Researcher: The target is a bacterial IS3/IS911 family transposase, possibly just one domain of it: MSEKQRKSFTAQFKAKVALEAIRGEKTLNEIGREFGIHPNLVGQWKREVQEHAAGLFEAKRGPKPADPLADPEKL

The starting nanobody, numbered sequentially along its chain, is: QVQLQESGGGLVQAGGSLRLSCAASGNSNAISVMGWYRQAPGKEREFVAGIIDDIPLKYADSVKGRFTISRDNAKNTVYLQMNSLKPEDTAVYYCAVIYIRLGAPVTFRLYWGQGTQVTVSS

Computed backbone of the complex, before any changes:
Amino acid sequence: MSEKQRKSFTAQFKAKVALEAIRGEKTLNEIGREFGIHPNLVGQWKREVQEHAAGLFEAKRGPKPADPLADPEKL
Amino acid sequence: QVQLQESGGGLVQAGGSLRLSCAASGNSNAISVMGWYRQAPGKEREFVAGIIDDIPLKYADSVKGRFTISRDNAKNTVYLQMNSLKPEDTAVYYCAVIYIRLGAPVTFRLYWGQGTQVTVSS
């Protein structure tokens, strides 16, 4: 069966991209060009980090242990 | 298997400064979100400052302009520089690390230090 062409990114790569976006020294377009990915993905990964980090750190007693729930992605 | 080691607490006069340090053994495949909480006697633990990698993320309103969070690029060590200390800053300060892995699924793990006492005398 022919596999569908689907861009799959490692967690390490996503982290590097997200951190560049969070630094705020480059636009999402510049980062997308530098890393060879769509600017929308750069924005998505930036938001995922910022929102999860902020939510986890703003709890008075800290967050519960890591949520094991997966956002399933059927492959 | 992550271990956190806090240091730098102590007794200081109001208006003085202290620098807290927190060293954590690393996780190379996750974004390290590190920060500080504090708990004063008879109060709930509260957020103080947080940093994503080496990028300051947020400060509690009560410490803005007085506290600065930073990270040593060569080590997995986070610092809290506390200036213009006030008696109400007296608390046990806890280091925390949240590892965020942008895998499928996205996962998080939280680790706490044991705390370091900061006492600010008037």

All structures and effects on binding here are computed, and none has been tested by experiment.

What does L102R+F108L, in the binder's CDR3, do?

Modeller: Predicted binding is greatly reduced. In the starting design, Leu102 packs against the target's Lys14 and Val49 and hydrogen-bonds to Lys14 through its backbone, while Phe108 rests on the target's His52 and Leu56. The variant cannot be placed reliably on the target. Arginine beside a lysine could be repelled, but this pair does not separate the two replacements. The starting design remains the template for further edits.

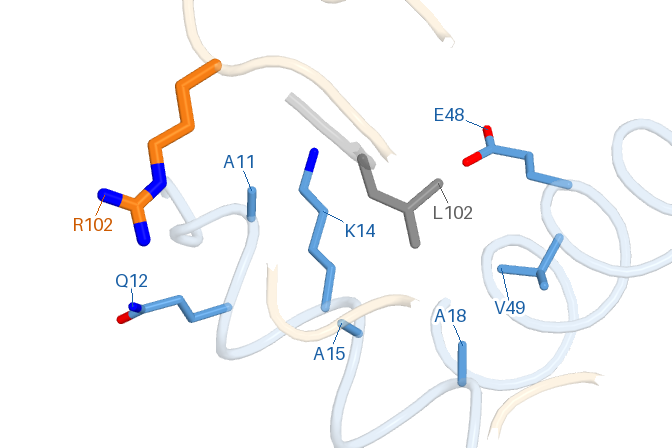
L102R laid onto the earlier design's pose near target Lys14 and Val49, with the old side chain gray, the new one orange and target residues blue. Only one of the repeated predictions is pictured each time, with dashes for its possible hydrogen bonds; the discussion ignores those that don't recur across predictions.

Researcher: What about I55T+G103S?

Modeller: This variant ranks far worse, and its binding pose is uncertain. In the template, Ile55 of CDR2 lies against the target's Ile22 and Arg23, and Gly103 of CDR3 just grazes the target's Ala11 and Lys14. Threonine offers less nonpolar surface, and serine adds a side chain where there was none. Either could be responsible.

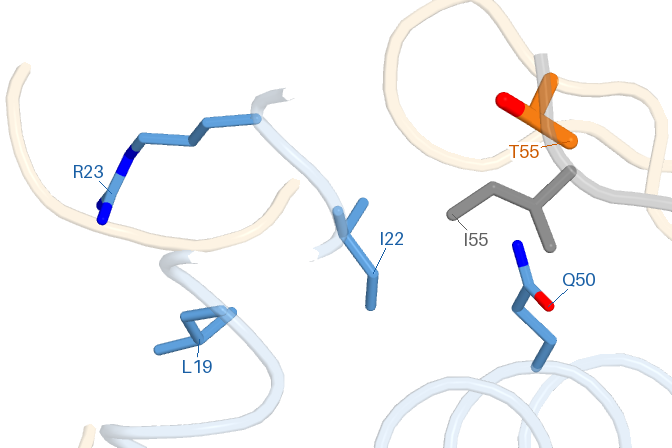
I55T beside target Leu19, Ile22 and Arg23.

Researcher: And F108L on its own?

Modeller: It is expected to enhance affinity, and the variant becomes the template. Leu108 keeps the contact with the target's His52 and gives up the one with Leu56. The binder's Val106 now also reaches His52, and its Lys58 settles against the target's Phe57. The smaller side chain may let the loop sit more comfortably. This also points to L102R as the likely problem in the first variant.

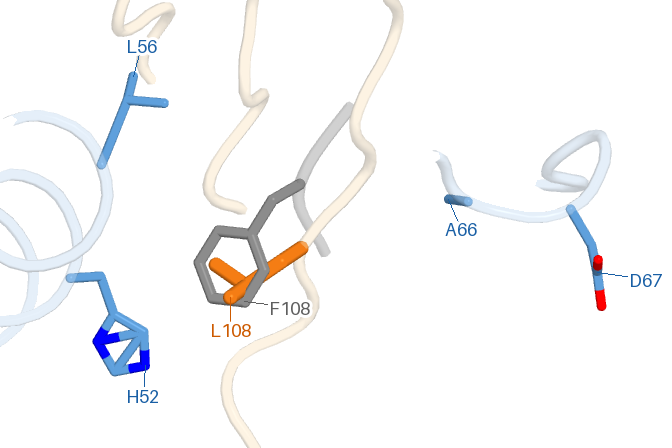
F108L near target His52 and Leu56.

Researcher: How does N29W+V33Y, in CDR1, fare?

Modeller: The modelled interface deteriorates sharply. The binder's residue 29 only brushes the target's Ala11 and Gln12, whether asparagine or tryptophan. Val33 fits against the target's Ala53, Leu56 and Phe57, whereas Tyr33 loses Ala53, as does the binder's Ile52. Tyrosine may be too bulky here, though the tryptophan could contribute too.

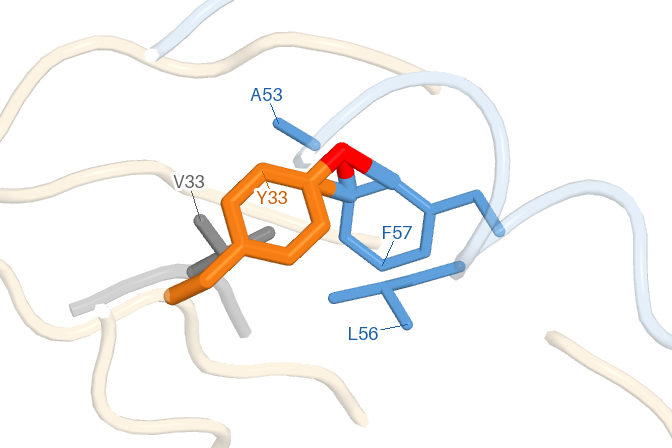
V33Y with target Ala53, Leu56 and Phe57.

Researcher: What happens with L110F, toward the end of CDR3?

Modeller: Predicted binding is essentially unchanged, so the template keeps leucine. Leu110 lies along the target's Pro63, Lys64 and Pro65, and phenylalanine retains Pro63 and Lys64. That stretch of the target seems to accept either hydrophobic side chain.

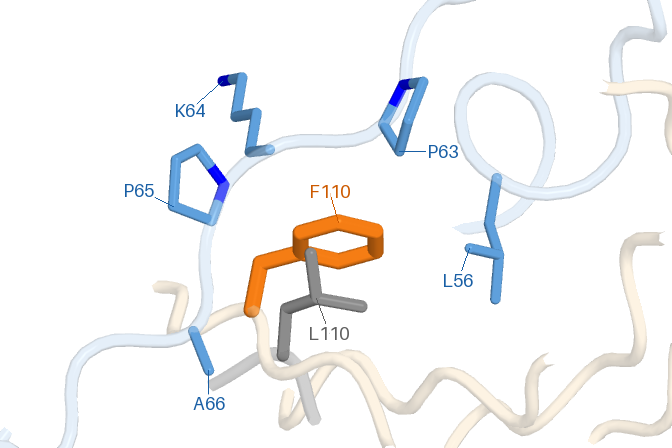
L110F alongside target Pro63, Lys64 and Pro65.

Researcher: Does L108M change anything?

Modeller: It ranks about level with the template and is not kept. Methionine packs against the target's His52 as leucine does, and the target's Ala53 exchanges the binder's Ile52 for Ile100 as a partner. A flexible nonpolar chain of similar size appears to do the same job.

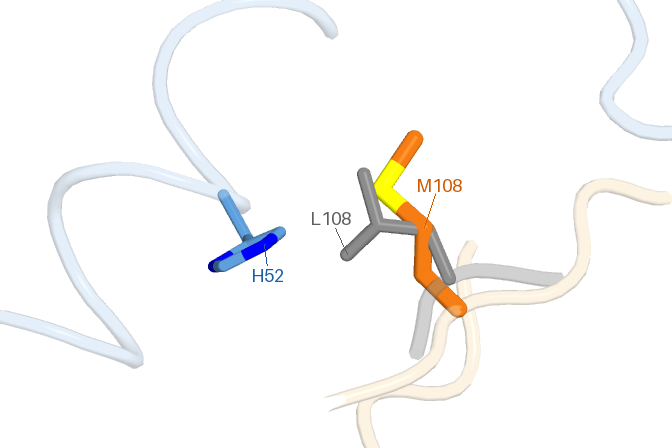
L108M next to target His52.

Researcher: What is the effect of D54M+K58T in CDR2?

Modeller: The pair is expected to reduce affinity severely. The binder's Asp54 forms a salt bridge with the target's Arg23, and its Lys58 packs against the target's Phe57. Neither new residue keeps a stable contact, and the binder's Ile52 comes away from the target's Ala53 and Phe57. Methionine has no charge to pair with arginine, and threonine lacks lysine's reach, so both losses may matter.

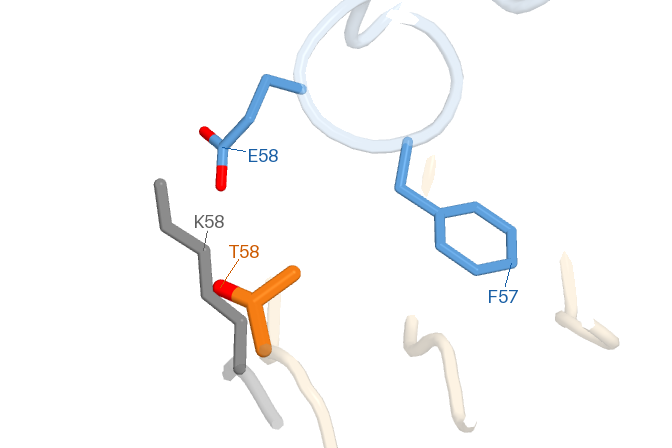
K58T near target Phe57 and Glu58.

Researcher: What does the prediction say about G103W?

Modeller: It comes out far behind. The binder's Gly103 hardly meets the target's Lys14, and tryptophan does pack against it. Elsewhere, though, the binder's Ile31 loses the target's Leu19, and its Ile52 moves from the target's Ala53 and Phe57 to Leu19. The large ring probably shifts the binder, gaining a local contact at the expense of the wider fit.

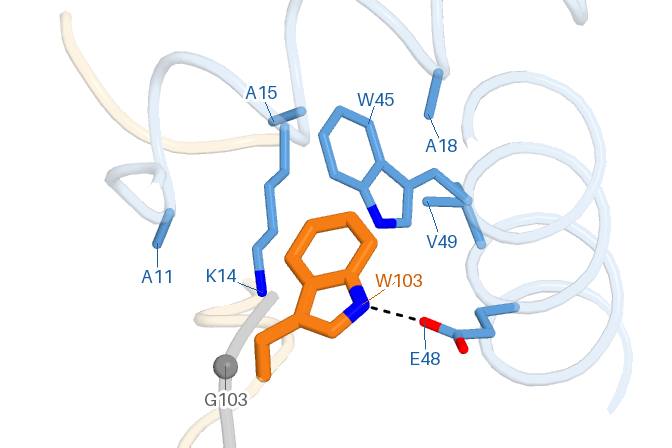
G103W among target Ala11, Lys14, Ala15 and Trp45.

Researcher: How about D53E+A104P?

Modeller: The modelled interface improves, and both replacements enter the template. Glu53 in CDR2 packs against the target's Leu19 as aspartate did. Pro104 in CDR3 lightly touches the target's Lys14, where alanine had no lasting contact. The binder's Gly103 gains a backbone hydrogen bond to Lys14, and Leu19 gains the binder's Ile55 while losing Ile31. Proline may steady the loop, and the longer glutamate may suit its surroundings, but neither can be credited alone.

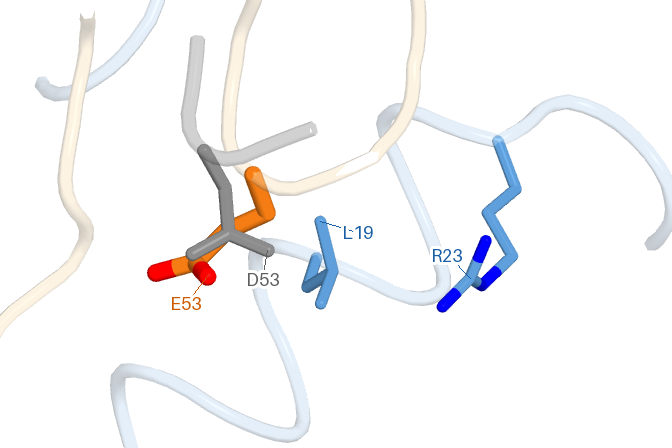
D53E beside target Leu19 and Arg23.

Researcher: Where does S28I+L57P rank?

Modeller: It ranks worse than the template. In CDR1, Ser28 skims the target's Gln12, and in CDR2, Leu57 packs against the target's Phe57. Neither replacement holds a contact. The binder's Asn29 picks up Gln12, but its Ile52 and Ile100 both lose the target's Val49. Proline removes leucine's reach and restricts the backbone, which makes it a plausible cause, although it is not isolated.

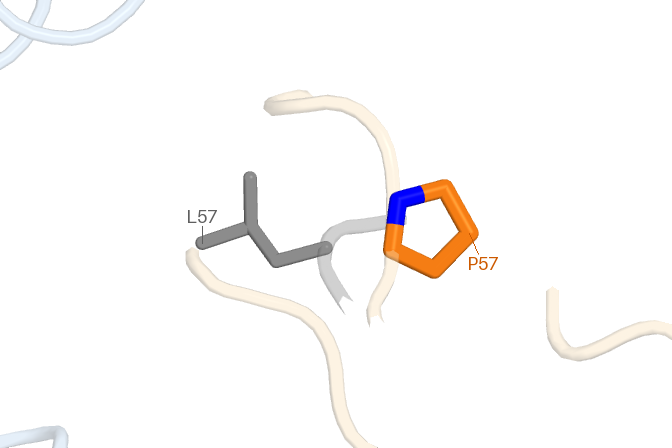
L57P with the old binder laid onto the new pose, and no target residue close enough to be drawn.

Researcher: What does L102D do?

Modeller: Predicted binding drops steeply, and no dependable pose emerges. The binder's Leu102 nestles among the target's Lys14, Trp45 and Val49. Aspartate might seem a partner for the lysine, but it is short and costly to bury against tryptophan and valine. Together with the earlier arginine variant, this suggests that the site needs hydrophobic packing and takes poorly to either charge.

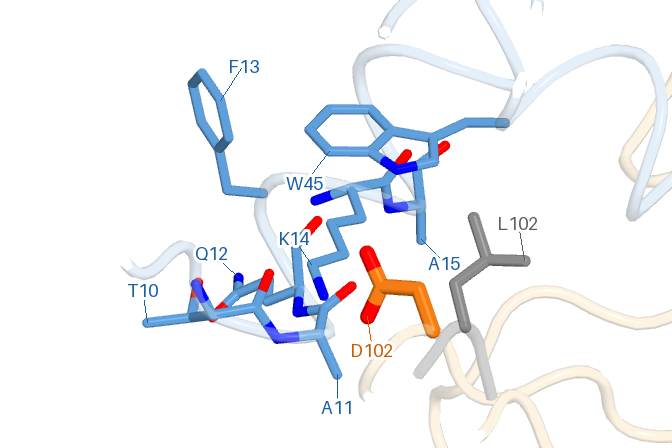
L102D laid onto the earlier design's pose, near target Lys14 and Trp45.

Researcher: And I55W?

Modeller: That variant ranks much worse. The binder's Ile55 covers the target's Leu19, Ile22 and Arg23, while tryptophan misses Ile22. The binder's Ile31 regains Leu19, but the salt bridge from its Asp54 to Arg23 breaks, and its Ile52 loses the target's Val49 and Ala53. The ring seems to displace its CDR2 neighbours, so being hydrophobic is apparently not enough here.

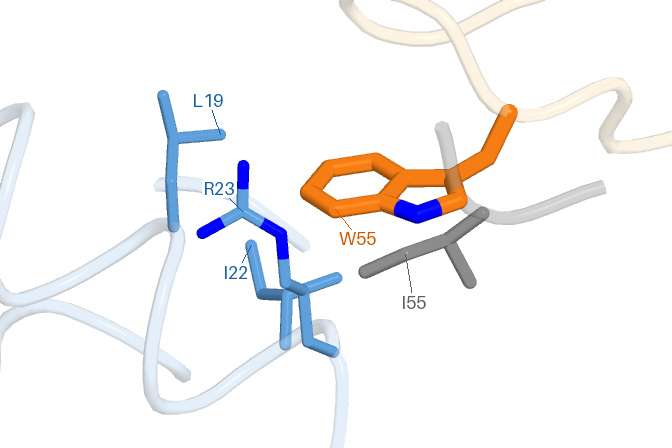
I55W against target Leu19, Ile22 and Arg23.

Researcher: What comes of I98L in CDR3?

Modeller: It comes out ahead in the prediction and is carried into the template. Ile98 packs against the target's Leu56, and Leu98 keeps that contact while also reaching the target's His52. The two side chains are the same size, but leucine branches farther from the backbone, which probably suits this face of the target helix better.

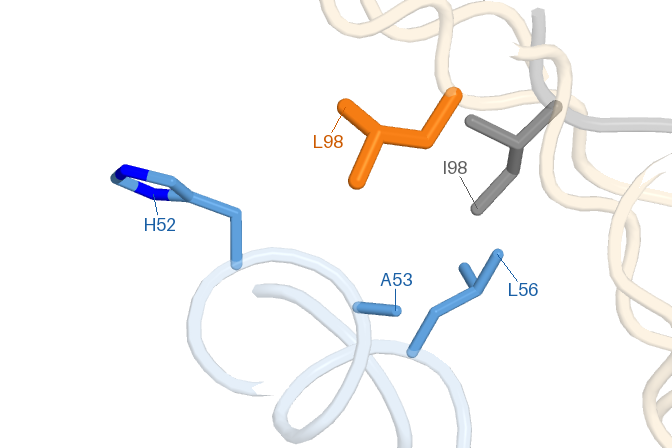
I98L with target His52, Ala53 and Leu56.

Researcher: What about S28V+I100P?

Modeller: A large reduction in affinity is expected, with no trustworthy placement on the target. The binder's Ser28 is marginal, only grazing the target's Gln12, whereas its Ile100 packs against the target's Val49 and His52. Proline could both remove that packing and distort CDR3. It is the likelier cause, but the valine cannot be ruled out.

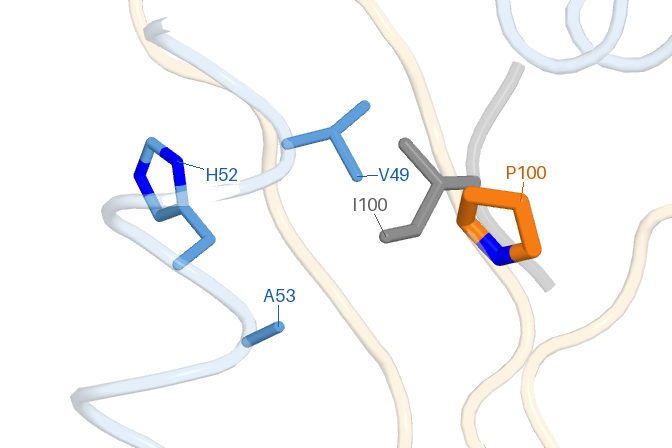
I100P near target Val49, His52 and Ala53.

Researcher: How does L108E compare?

Modeller: The modelled interface deteriorates. Glutamate trades leucine's packing against the target's His52 for a hydrogen bond to it. The binder's Ile100 also gains the target's Ala53, and its Val106 gains the target's Glu48. Those additions do not make up the difference, perhaps because partly burying a charge costs more than the hydrogen bond returns.

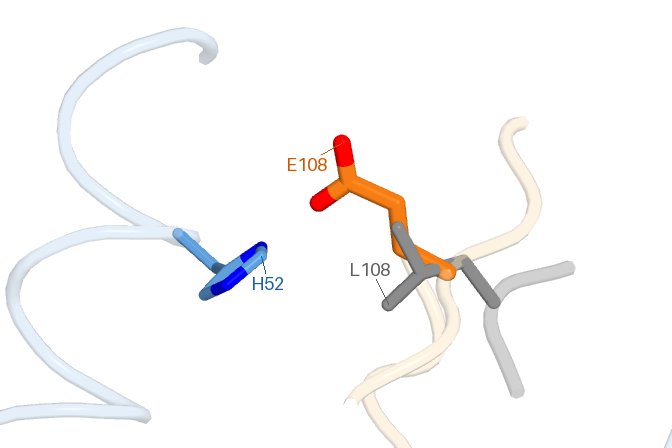
L108E next to target His52.

Researcher: What does P105R do in CDR3?

Modeller: It leaves predicted binding about where it was, and proline stays. Neither side chain has a persistent contact with the target. The binder's Leu102 gains a backbone hydrogen bond to the target's Lys14, without a clear benefit. Position 105 probably faces mostly solvent.

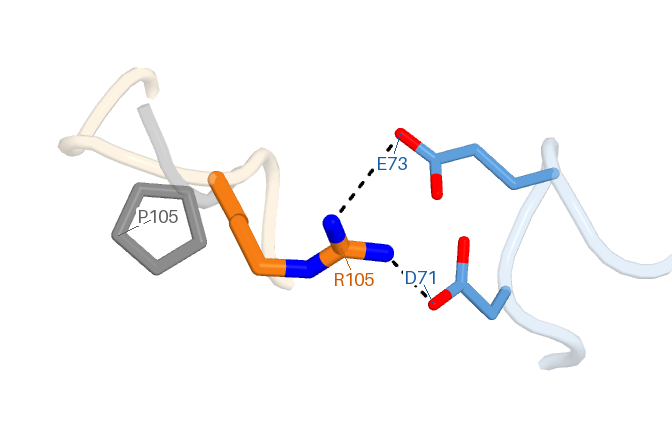
P105R with target Asp71 and Glu73.

Researcher: And A30G in CDR1?

Modeller: The two designs rank about the same, so the template stands. The binder's Ala30 has only a glancing contact with the target's Ala15, and glycine has no stable one. That methyl group appears to contribute little.

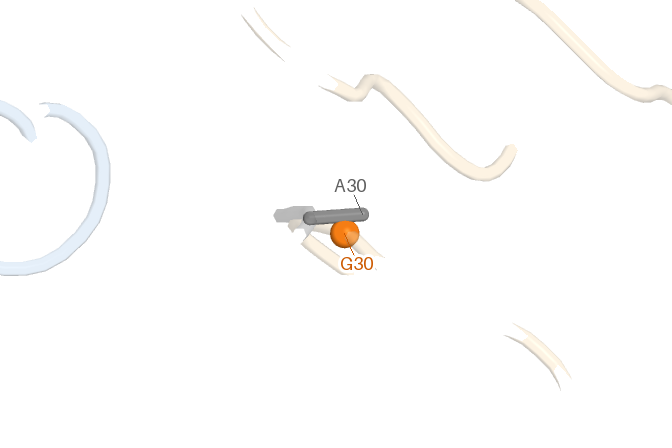
A30G, with no target residue close enough to be drawn.

Researcher: What is the outcome of I52L+L110F?

Modeller: Predicted binding is reduced. In CDR2, Ile52 rests on the target's Ala53, while Leu52 contacts the target's Ile22 instead. Phe110 packs against the target's Leu56 and Pro63, where leucine only brushed Leu56, and the binder's Trp112 gains the target's Gly62. Since L110F alone was neutral on an earlier template, suspicion falls on the altered branching at position 52, though that remains an inference.

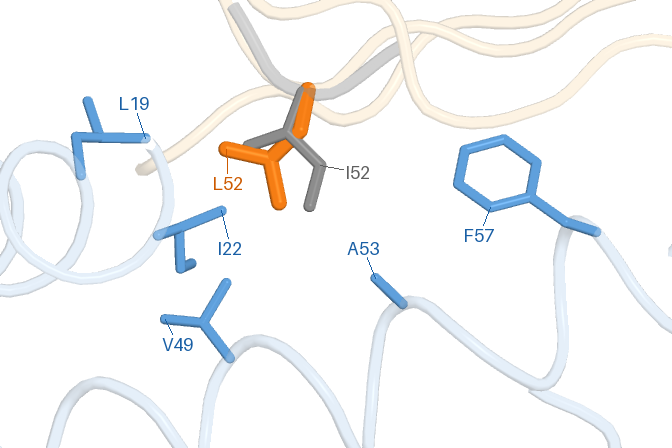
I52L among target Ile22, Val49, Ala53 and Phe57.

Researcher: How does G50N+L110P turn out?

Modeller: It falls far behind in the prediction. The binder's residue 50 makes little contact with the target's Phe57 before or after, and Pro110 moves from a light touch on the target's Leu56 to packing against Pro63. The binder's framework Tyr37 loses both its packing on Leu56 and its hydrogen bond to that residue's backbone, and the binder's Val33 loses Leu56 too. New contacts from Tyr37 to Phe57 and from the binder's Ile100 to the target's Ala53 do not compensate. Either replacement could be unsettling this region.

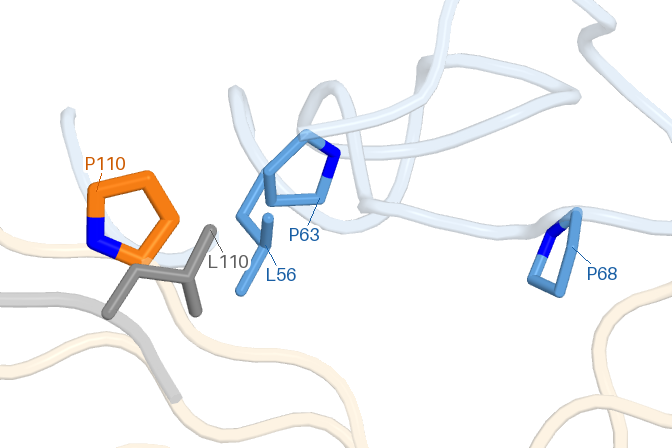
L110P near target Leu56, Pro63 and Pro68.

Researcher: Which design ranks best overall?

Modeller: The template carrying D53E+I98L+A104P+F108L. It ranks far better than the start, and its interface is predicted with moderate confidence. Its sequence is: QVQLQESGGGLVQAGGSLRLSCAASGNSNAISVMGWYRQAPGKEREFVAGIIEDIPLKYADSVKGRFTISRDNAKNTVYLQMNSLKPEDTAVYYCAVLYIRLGPPVTLRLYWGQGTQVTVSS

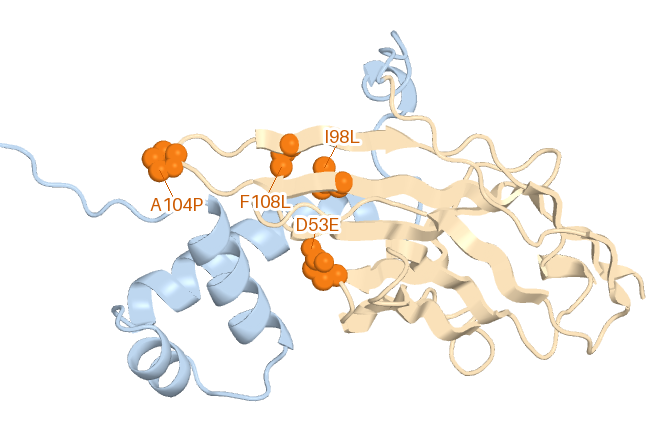
The whole final complex, with the target pale blue, the binder pale orange and the side chains that differ from the start as orange spheres.

Researcher: What does this target want from a binder?

Modeller: The predictions favor medium-sized nonpolar side chains fitted closely to its helices. The binder's Leu102 fills the site formed by the target's Lys14, Trp45, Glu48 and Val49. Its Leu98, Ile100 and Leu108 gather around the target's His52, with methionine an equal alternative at 108. The binder's Val33, Tyr37, Phe47, Ile52, Leu57 and Lys58 cover the target's Ala53, Leu56 and Phe57, and its Ile55 spans the target's Leu19, Ile22 and Arg23.

The favored designs also keep particular polar links: binder Asp54 to target Arg23, binder Tyr37 to the backbone of target Leu56, and the backbone of binder Gly103 to target Lys14. Glu53 and Pro104 in the binder are supported only as a pair, while its positions 30 and 105 tolerate the replacements tried.

The predictions argue against charge at binder position 102, glutamate at 108, and tryptophan at 55 or 103. Proline at 57, 100 or 110 and tyrosine at 33 are also suspect, though they appear only in paired replacements. An added contact is no guarantee of better predicted binding, especially when it displaces the packing around it.